Substitutions in a minibinder against a Spirosoma LytTR family regulator

The target was a LytTR family transcriptional regulator from Spirosoma, possibly a single domain of it.

Target sequence: MKRINLTSQSDAIDYLSSSSNYTTIYCTDHTNWLLAKTLKACLAELPGFVRIHRQYAVNLRYIVKVRLVAPKTAEVLVGNVWLPVSRRLFREVDQKLGITQPNPNRGRWHYMDLQPDQPVRAERV

Starting binder sequence: MDAELARLPDKLYARLDRDGSTWTLVLGFPDGSEAEGIRAARIARRVLDAAGLPDVEVQMDLDSSADTPEERREGRRRWRRLVRRALLRRRRR

Modelled complex:
């Protein structure tokens, strides 16, 4: 791939990460592209993506798993990388992904981590 | 701009790519970190603007693995010509 075109190559993208006004595009072939666009501007060209954090957006097509690590605290596995869902966006992301409720249309992710065998007790406050 | 250009790594190289009416300057940065890429992209934007090319988009290719040594050499020459164009236009005012 000689350059990235967000609109035509969205199926080649796992997730986006942003820093300031720059966005890094993480592709399924493990290539990385840096664009001088905000995450918001990139997402305007990417209808199949959901923003899960101030700094991250994920391709719905490539979500492998979702886990609830504490009340209103979730993570999303895309490709081989776990990415945090921000607390501020949790409700909106939950509405889209069905993290906290039985939903037959959740695809291939599961509501998994409600009970602790975790190394640190999940958030109690 | 001259001081900032002196700080850019010598291994930067440019490809030009066209999609419809939009031109993209793809700047290859072999083994570049994200922070180095951001710095280079910022300078490339200023070079393009000074060269009279405000509508050309910038992308950084931080992997660069698909490019041959010859493509990199041609791309380095292309980048240097673009920089020279920008500097000459600034001198004319």
């Amino acid at each position: 791939m000689k350059r990235i075109n967000l609109t035509s190559q969205s199926d080649a993208i796992d997730y986006l990460s942003s820093s300031s006004n720059y966005t890094t595009i993480y592709c399924t072939d493990h290539t990385n592209w840096l664009l001088a666009k905000t995450l918001k501007a990139c997402l305007a060209e990417l209808p199949g993506f959901v923003r899960i954090h101030r700094q991250y957006a994920v391709n719905l097509r490539y979500i492998v798993k979702v886990r609830l690590v504490a009340p209103k605290t979730a993570e999303v596995l895309v490709g081989n990388v776990w990415l945090p869902v921000s607390r501020r966006l949790f409700r909106e992301v939950d509405q889209k992904l069905g993290i906290t409720q039985p939903n037959p249309n959740r695809g291939r992710w599961h509501y998994m981590d409600l009970q602790p065998d975790q190394p640190v007790r999940a958030e109690r406050v | 701009m001259d001081a900032e250009l002196a700080r850019l790594p010598d291994k930067l190289y440019a490809r030009l790519d066209r999609d419809g009416s939009t031109w993209t300057l793809v700047l290859g940065f072999p083994d570049g970190s994200e922070a180095e890429g951001i710095r280079a992209a910022r300078i490339a934007r200023r070079v393009l603007d000074a060269a009279g090319l405000p509508d050309v988009e910038v992308q950084m290719d931080l992997d660069s693995s698909a490019d041959t040594p010859e493509e990199r050499r041609e791309g380095r020459r292309r980048w240097r010509r673009l920089v020279r164009r920008a500097l000459l236009r600034r001198r004319r005012r």

All structures and outcomes here were computed by structure prediction, and none has been tested experimentally.

The first trial, Gln59Asp, lost on predicted binding to the starting design, which served as the baseline. Gln59, on the binder's third strand, had hydrogen-bonded to the backbone of target Ile4 and packed against Ile4 and Leu35. The variant could not be docked with confidence; a shorter, charged side chain may have suited that site poorly.

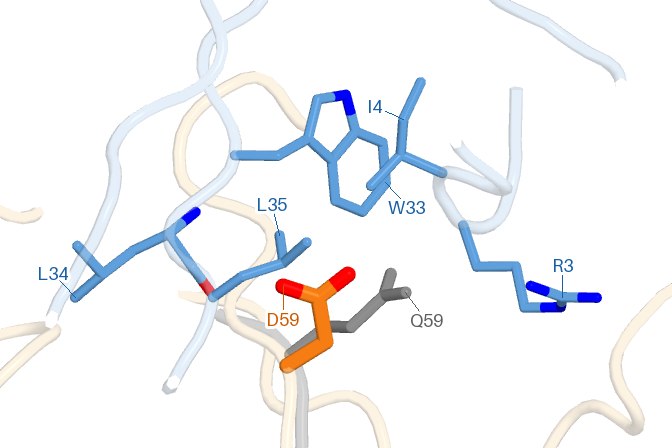
Gln59Asp laid onto the baseline pose near target Ile4 and Leu35, with the old side chain gray, the new one orange and target residues blue. In every panel, a dashed line is a polar contact in that particular model; a bond that most other predictions lack is treated as absent in the text.

The binder was next changed by Gln59Met/Asp63Leu, and predicted binding was impaired. Methionine lacks the amide with which Gln59 had bonded to target Ile4, while Asp63, in a binder loop, had only grazed target Thr31 and Asn32. No reliable pose emerged, and either substitution could have been responsible.

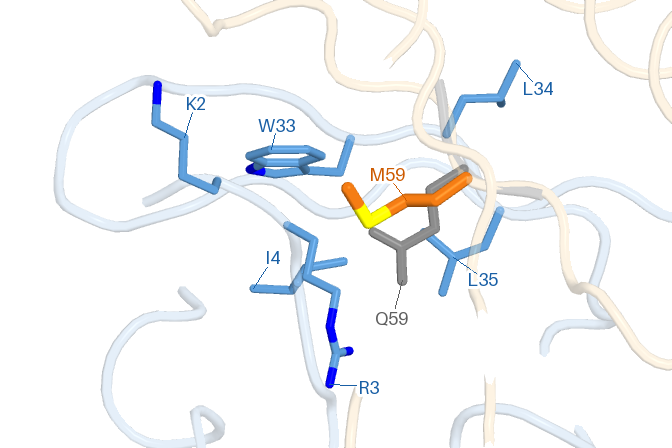
Gln59Met laid onto the baseline pose near target Ile4 and Leu35.

The Asp17Gln/Val26Tyr variant was predicted to bind less strongly. Asp17, on the binder's first strand, had formed a salt bridge with target Arg3; Val26, on the second, had lightly touched target Lys2, Arg3 and Trp33. The variant's placement was uncertain, and lost charge could not be separated from added bulk.

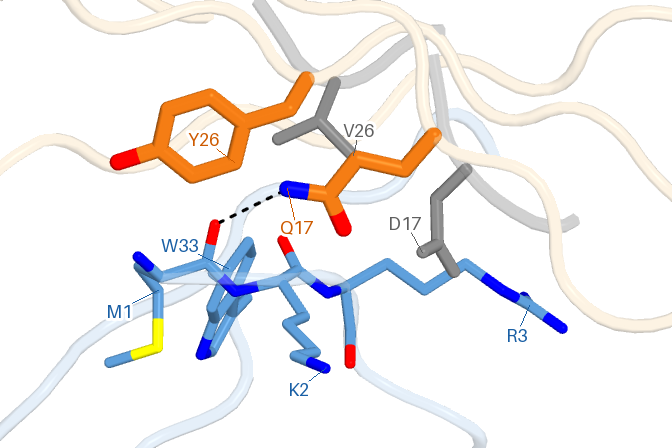
Asp17Gln/Val26Tyr near target Lys2, Arg3 and Trp33.

In the model, Gly37Asp left the binder better at binding the target, and it became the baseline. Both residues, in the binder's second helix, merely brushed target Leu34. Elsewhere, binder Leu62 gained packing on target Trp33, and binder Glu57 paired with target Lys37 while approaching the like-charged target Glu45. Binder Asp17 and Glu34 lost their holds on target Arg3 and Thr24, respectively. The benefit was probably indirect, perhaps from replacing a flexible glycine within a helix.

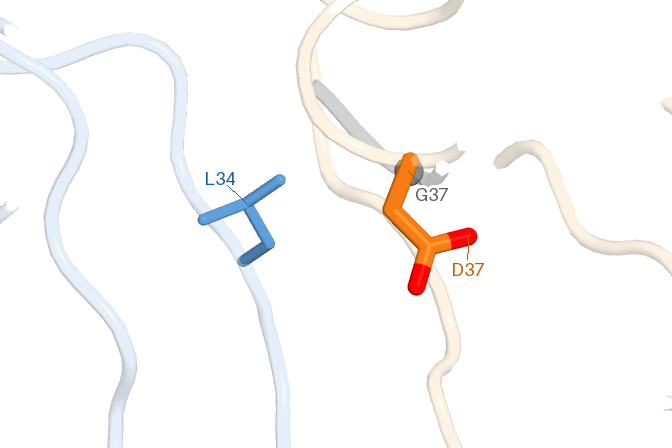
Gly37Asp beside target Leu34.

The binder with Gln59Ile fell far short of the baseline in predicted binding. No dependable pose was found. Isoleucine might have packed on target Leu35 as glutamine had, but its side chain could not hydrogen-bond to the backbone of target Ile4.

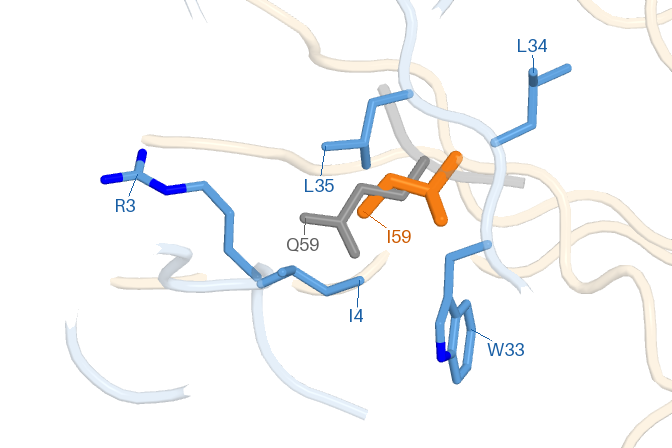
Gln59Ile near target Ile4 and Leu35.

Against the baseline, Glu57Ser lost heavily on predicted binding. On the binder's third strand, Glu57 had formed a salt bridge with target Lys37, despite lying close to target Glu45. The serine variant had no convincing placement, suggesting that glutamate's reach or charge outweighed the nearby repulsion.

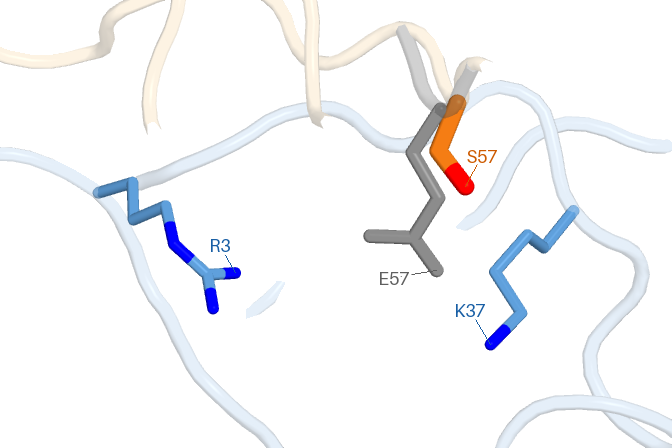
Glu57Ser laid onto the baseline pose near target Arg3 and Lys37.

With Asp37Ala/Leu62Ile, predicted binding was impaired. Binder Asp37 had scarcely met the target, whereas Leu62, in the loop after the third strand, had made a backbone hydrogen bond with target Asn32 and packed on Asn32, Trp33 and Leu34. Isoleucine's branching may have disturbed that fit, but with an unreliable pose and paired substitutions, the cause stayed open.

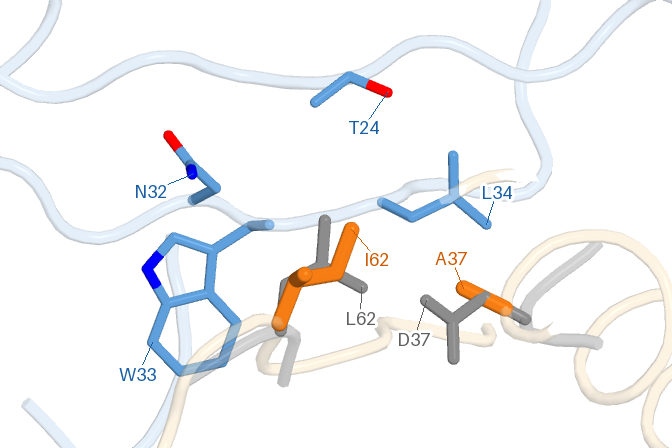
Asp37Ala/Leu62Ile near target Asn32, Trp33 and Leu34.

The Gln59Tyr variant was expected to bind much less strongly. It could not be positioned with confidence. A rigid aromatic ring presumably could not reproduce glutamine's fit against target Leu35 and the backbone of target Ile4.

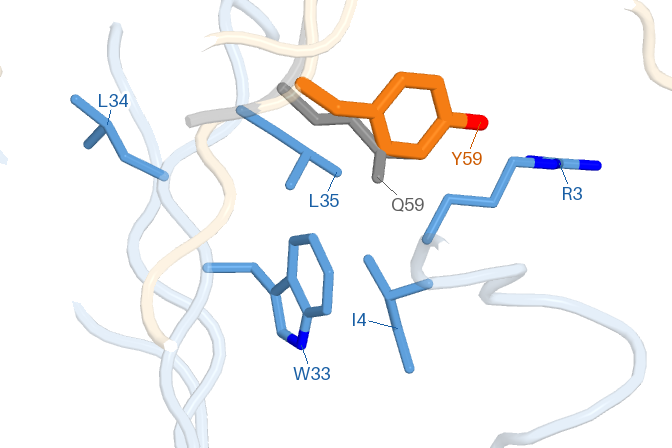
Gln59Tyr near target Ile4, Trp33 and Leu35.

Asp61Asn appeared to improve binding in the model and was carried forward. Both side chains packed on target Trp33 from the binder's third strand, and a neutral amide may sit more comfortably than a carboxylate against that ring. Binder Asp17 and Ile38 also regained packing on target Arg3 and Leu34, respectively, while binder Glu57 left target Lys37 and Glu45, so that particular salt bridge seemed dispensable.

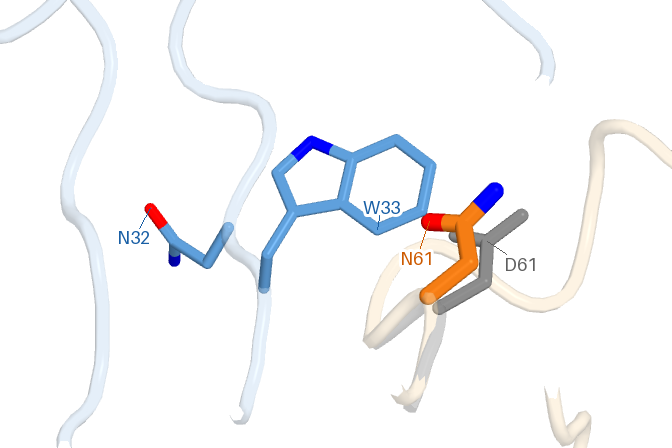
Asp61Asn near target Asn32 and Trp33.

The binder with Asp17Val/Ala41Val was predicted to outbind the baseline by a wide margin, and replaced it. Binder Val17 gave up aspartate's salt bridge with target Arg3 but packed on both Lys2 and Arg3, whose long side chains have nonpolar stems. In the second helix, Ala41 had packed only on target Tyr22; valine also reached Leu34 and Ala36. Binder Thr24 and Ile38 lost packing, and binder Val58 its backbone bond to target Ala36. Broader nonpolar contact plausibly explained the gain, though neither valine was tested alone.

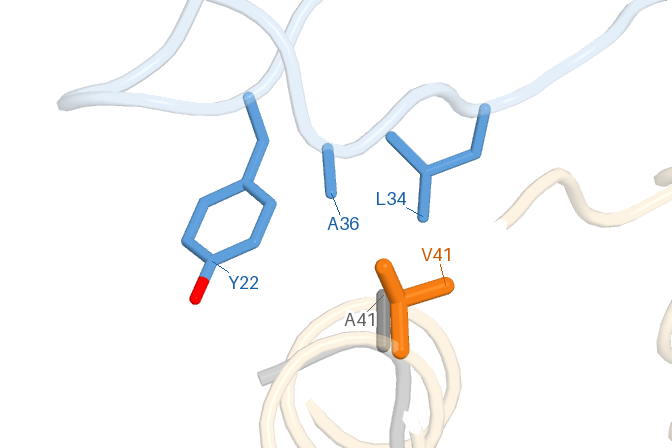
Ala41Val near target Tyr22, Leu34 and Ala36.

Gln59Glu lost badly to the baseline on predicted binding. Yet glutamate kept a hydrogen bond to the backbone of target Ile4 and the packing on Leu35, traded packing on Ile4 for Arg3 and Trp33, and added a salt bridge with Arg3. The cost of partly burying a charge may have outweighed these contacts. Taken together, the variants here suggested a need for both glutamine's shape and its neutral amide.

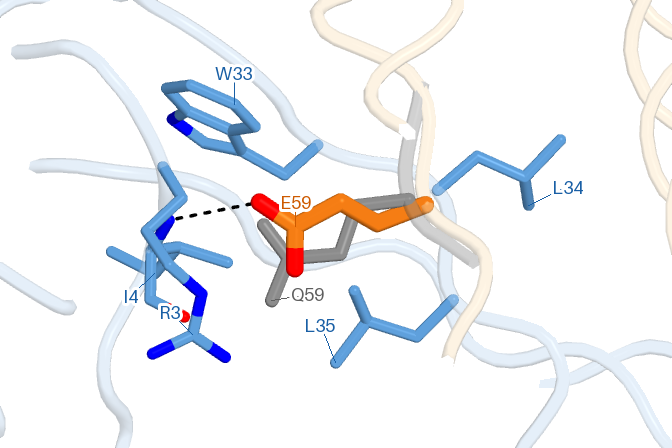
Gln59Glu near target Arg3, Ile4, Trp33 and Leu35.

Leu62Tyr brought a large impairment in predicted binding. Tyrosine kept the backbone bond with target Asn32 and the packing on Asn32 and Leu34, but lost Trp33. Although binder Val58 recovered its backbone bond with target Ala36, the ring apparently fitted this surface less well than leucine.

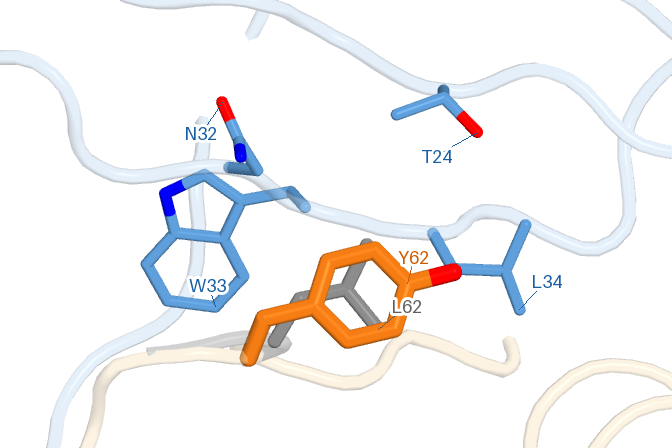
Leu62Tyr near target Asn32, Trp33 and Leu34.

The Met60Val variant was predicted to bind far less strongly. Valine preserved the third strand's backbone hydrogen bond with target Leu34 and even added packing against it, so the contacts did not explain the loss.

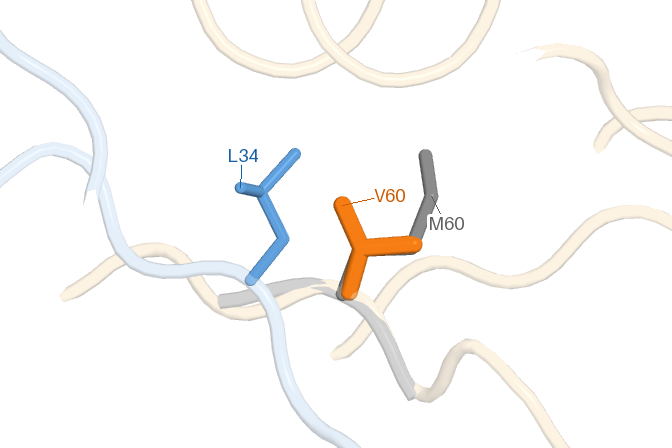
Met60Val beside target Leu34.

In the model, Ile38Leu made the binder better at binding, and it was kept. In the second helix, isoleucine had packed on target Tyr22, whereas leucine packed on target Leu34. Binder Val58 regained its backbone bond with target Ala36 and also packed against it, suggesting that the differently branched side chain let helix and strand seat more closely.

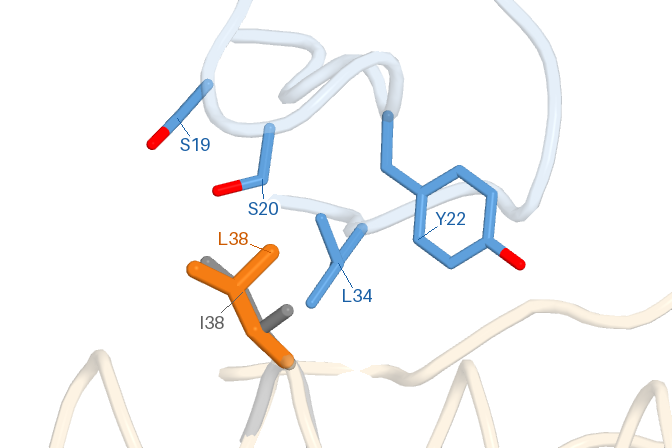
Ile38Leu near target Tyr22 and Leu34.

The binder with Met60Leu/Asp67Leu underperformed the baseline in predicted binding. Leu60 retained the backbone bond to target Leu34, and binder loop position 67 made no lasting contact before or after. Binder Val26, Arg45 and Gln59 gained packing on target Arg3, Ala36 and Trp33, respectively, which left the decline unexplained and assignable to neither substitution.

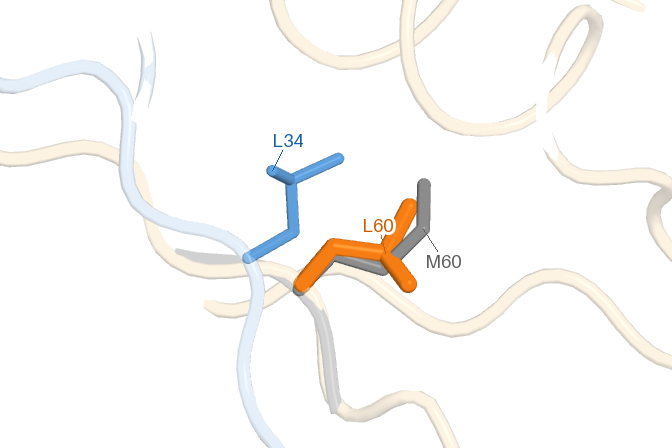
Met60Leu beside target Leu34.

Against the baseline, Tyr13Met lost on predicted binding. Neither residue, on the binder's first strand, made steady contact with the target, and binder Arg45 gained packing on target Ala36. The interface offered no explanation; the tyrosine may have supported the binder's own fold.

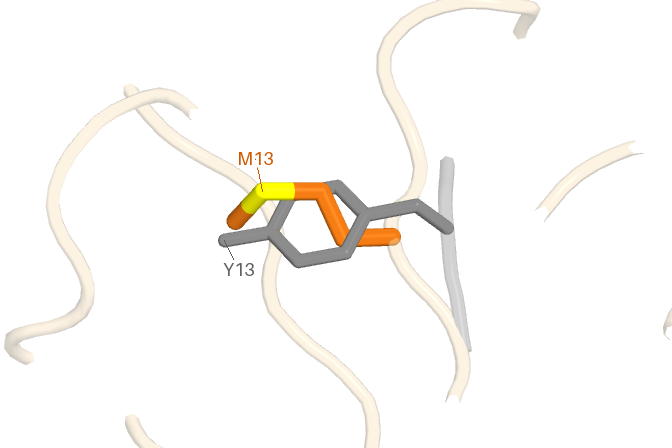
Tyr13Met, with no target residue close enough to be drawn.

Asp37Gly/Asp67Leu severely impaired predicted binding. Binder position 37 still only skimmed target Leu34, and position 67 had no steady partner. Binder Val17 lost its packing on target Lys2 and binder Leu62 on target Trp33, although binder Val26 and Arg42 gained packing on target Arg3 and Tyr22, respectively. The result agreed with the earlier benefit of replacing Gly37, but Asp67Leu may have contributed.

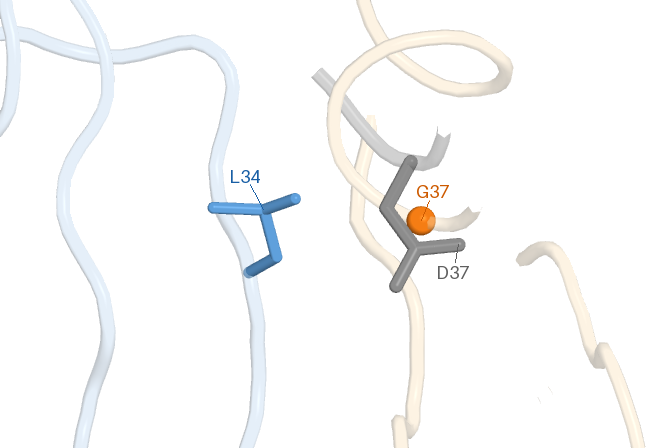
Asp37Gly beside target Leu34.

The Glu34His variant was expected to bind about as strongly as the baseline, and was not retained. In the binder's second helix, glutamate had only just reached target Ser19, whereas histidine hydrogen-bonded to it. That bond may have done little more than replace bonds to water.

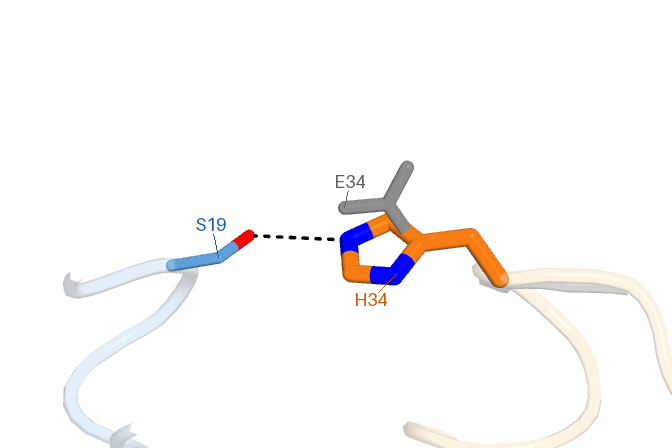
Glu34His beside target Ser19.

The best design carried Asp17Val/Gly37Asp/Ile38Leu/Ala41Val/Asp61Asn. Its interface was modelled with confidence, and its predicted binding was far better than that of the starting design.

Final binder sequence: MDAELARLPDKLYARLVRDGSTWTLVLGFPDGSEAEDLRAVRIARRVLDAAGLPDVEVQMNLDSSADTPEERREGRRRWRRLVRRALLRRRRR

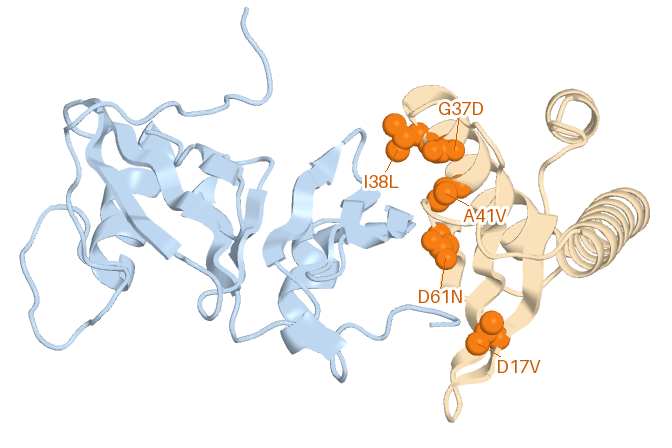
The final complex, with the target pale blue, the binder pale orange and side chains that differ from the start shown as orange spheres.

The predictions favored a binder that paired with the target's strand, using backbone hydrogen bonds from binder Val58, Met60 and Leu62 to target Ala36, Leu34 and Asn32. Along that stretch of the binder, they preferred glutamine at 59 for the backbone of target Ile4 and for Leu35, methionine at 60, neutral asparagine at 61 against target Trp33, and leucine at 62 across target Asn32, Trp33 and Leu34.

In the binder's second helix, they favored aspartate over glycine at 37, and the nonpolar Leu38 and Val41 to cover target Tyr22, Leu34 and Ala36 between them. Target Arg3 was best served by a mixture: packing from binder Val17, which arrived together with Val41, salt bridges from binder Asp19 and Glu57, and a hydrogen bond from binder Thr24.

The predictions argued against every replacement tried for binder Gln59, as well as serine at 57, valine at 60, tyrosine at 62 and methionine at 13. An added salt bridge, hydrogen bond or packing contact was not by itself enough to improve predicted binding.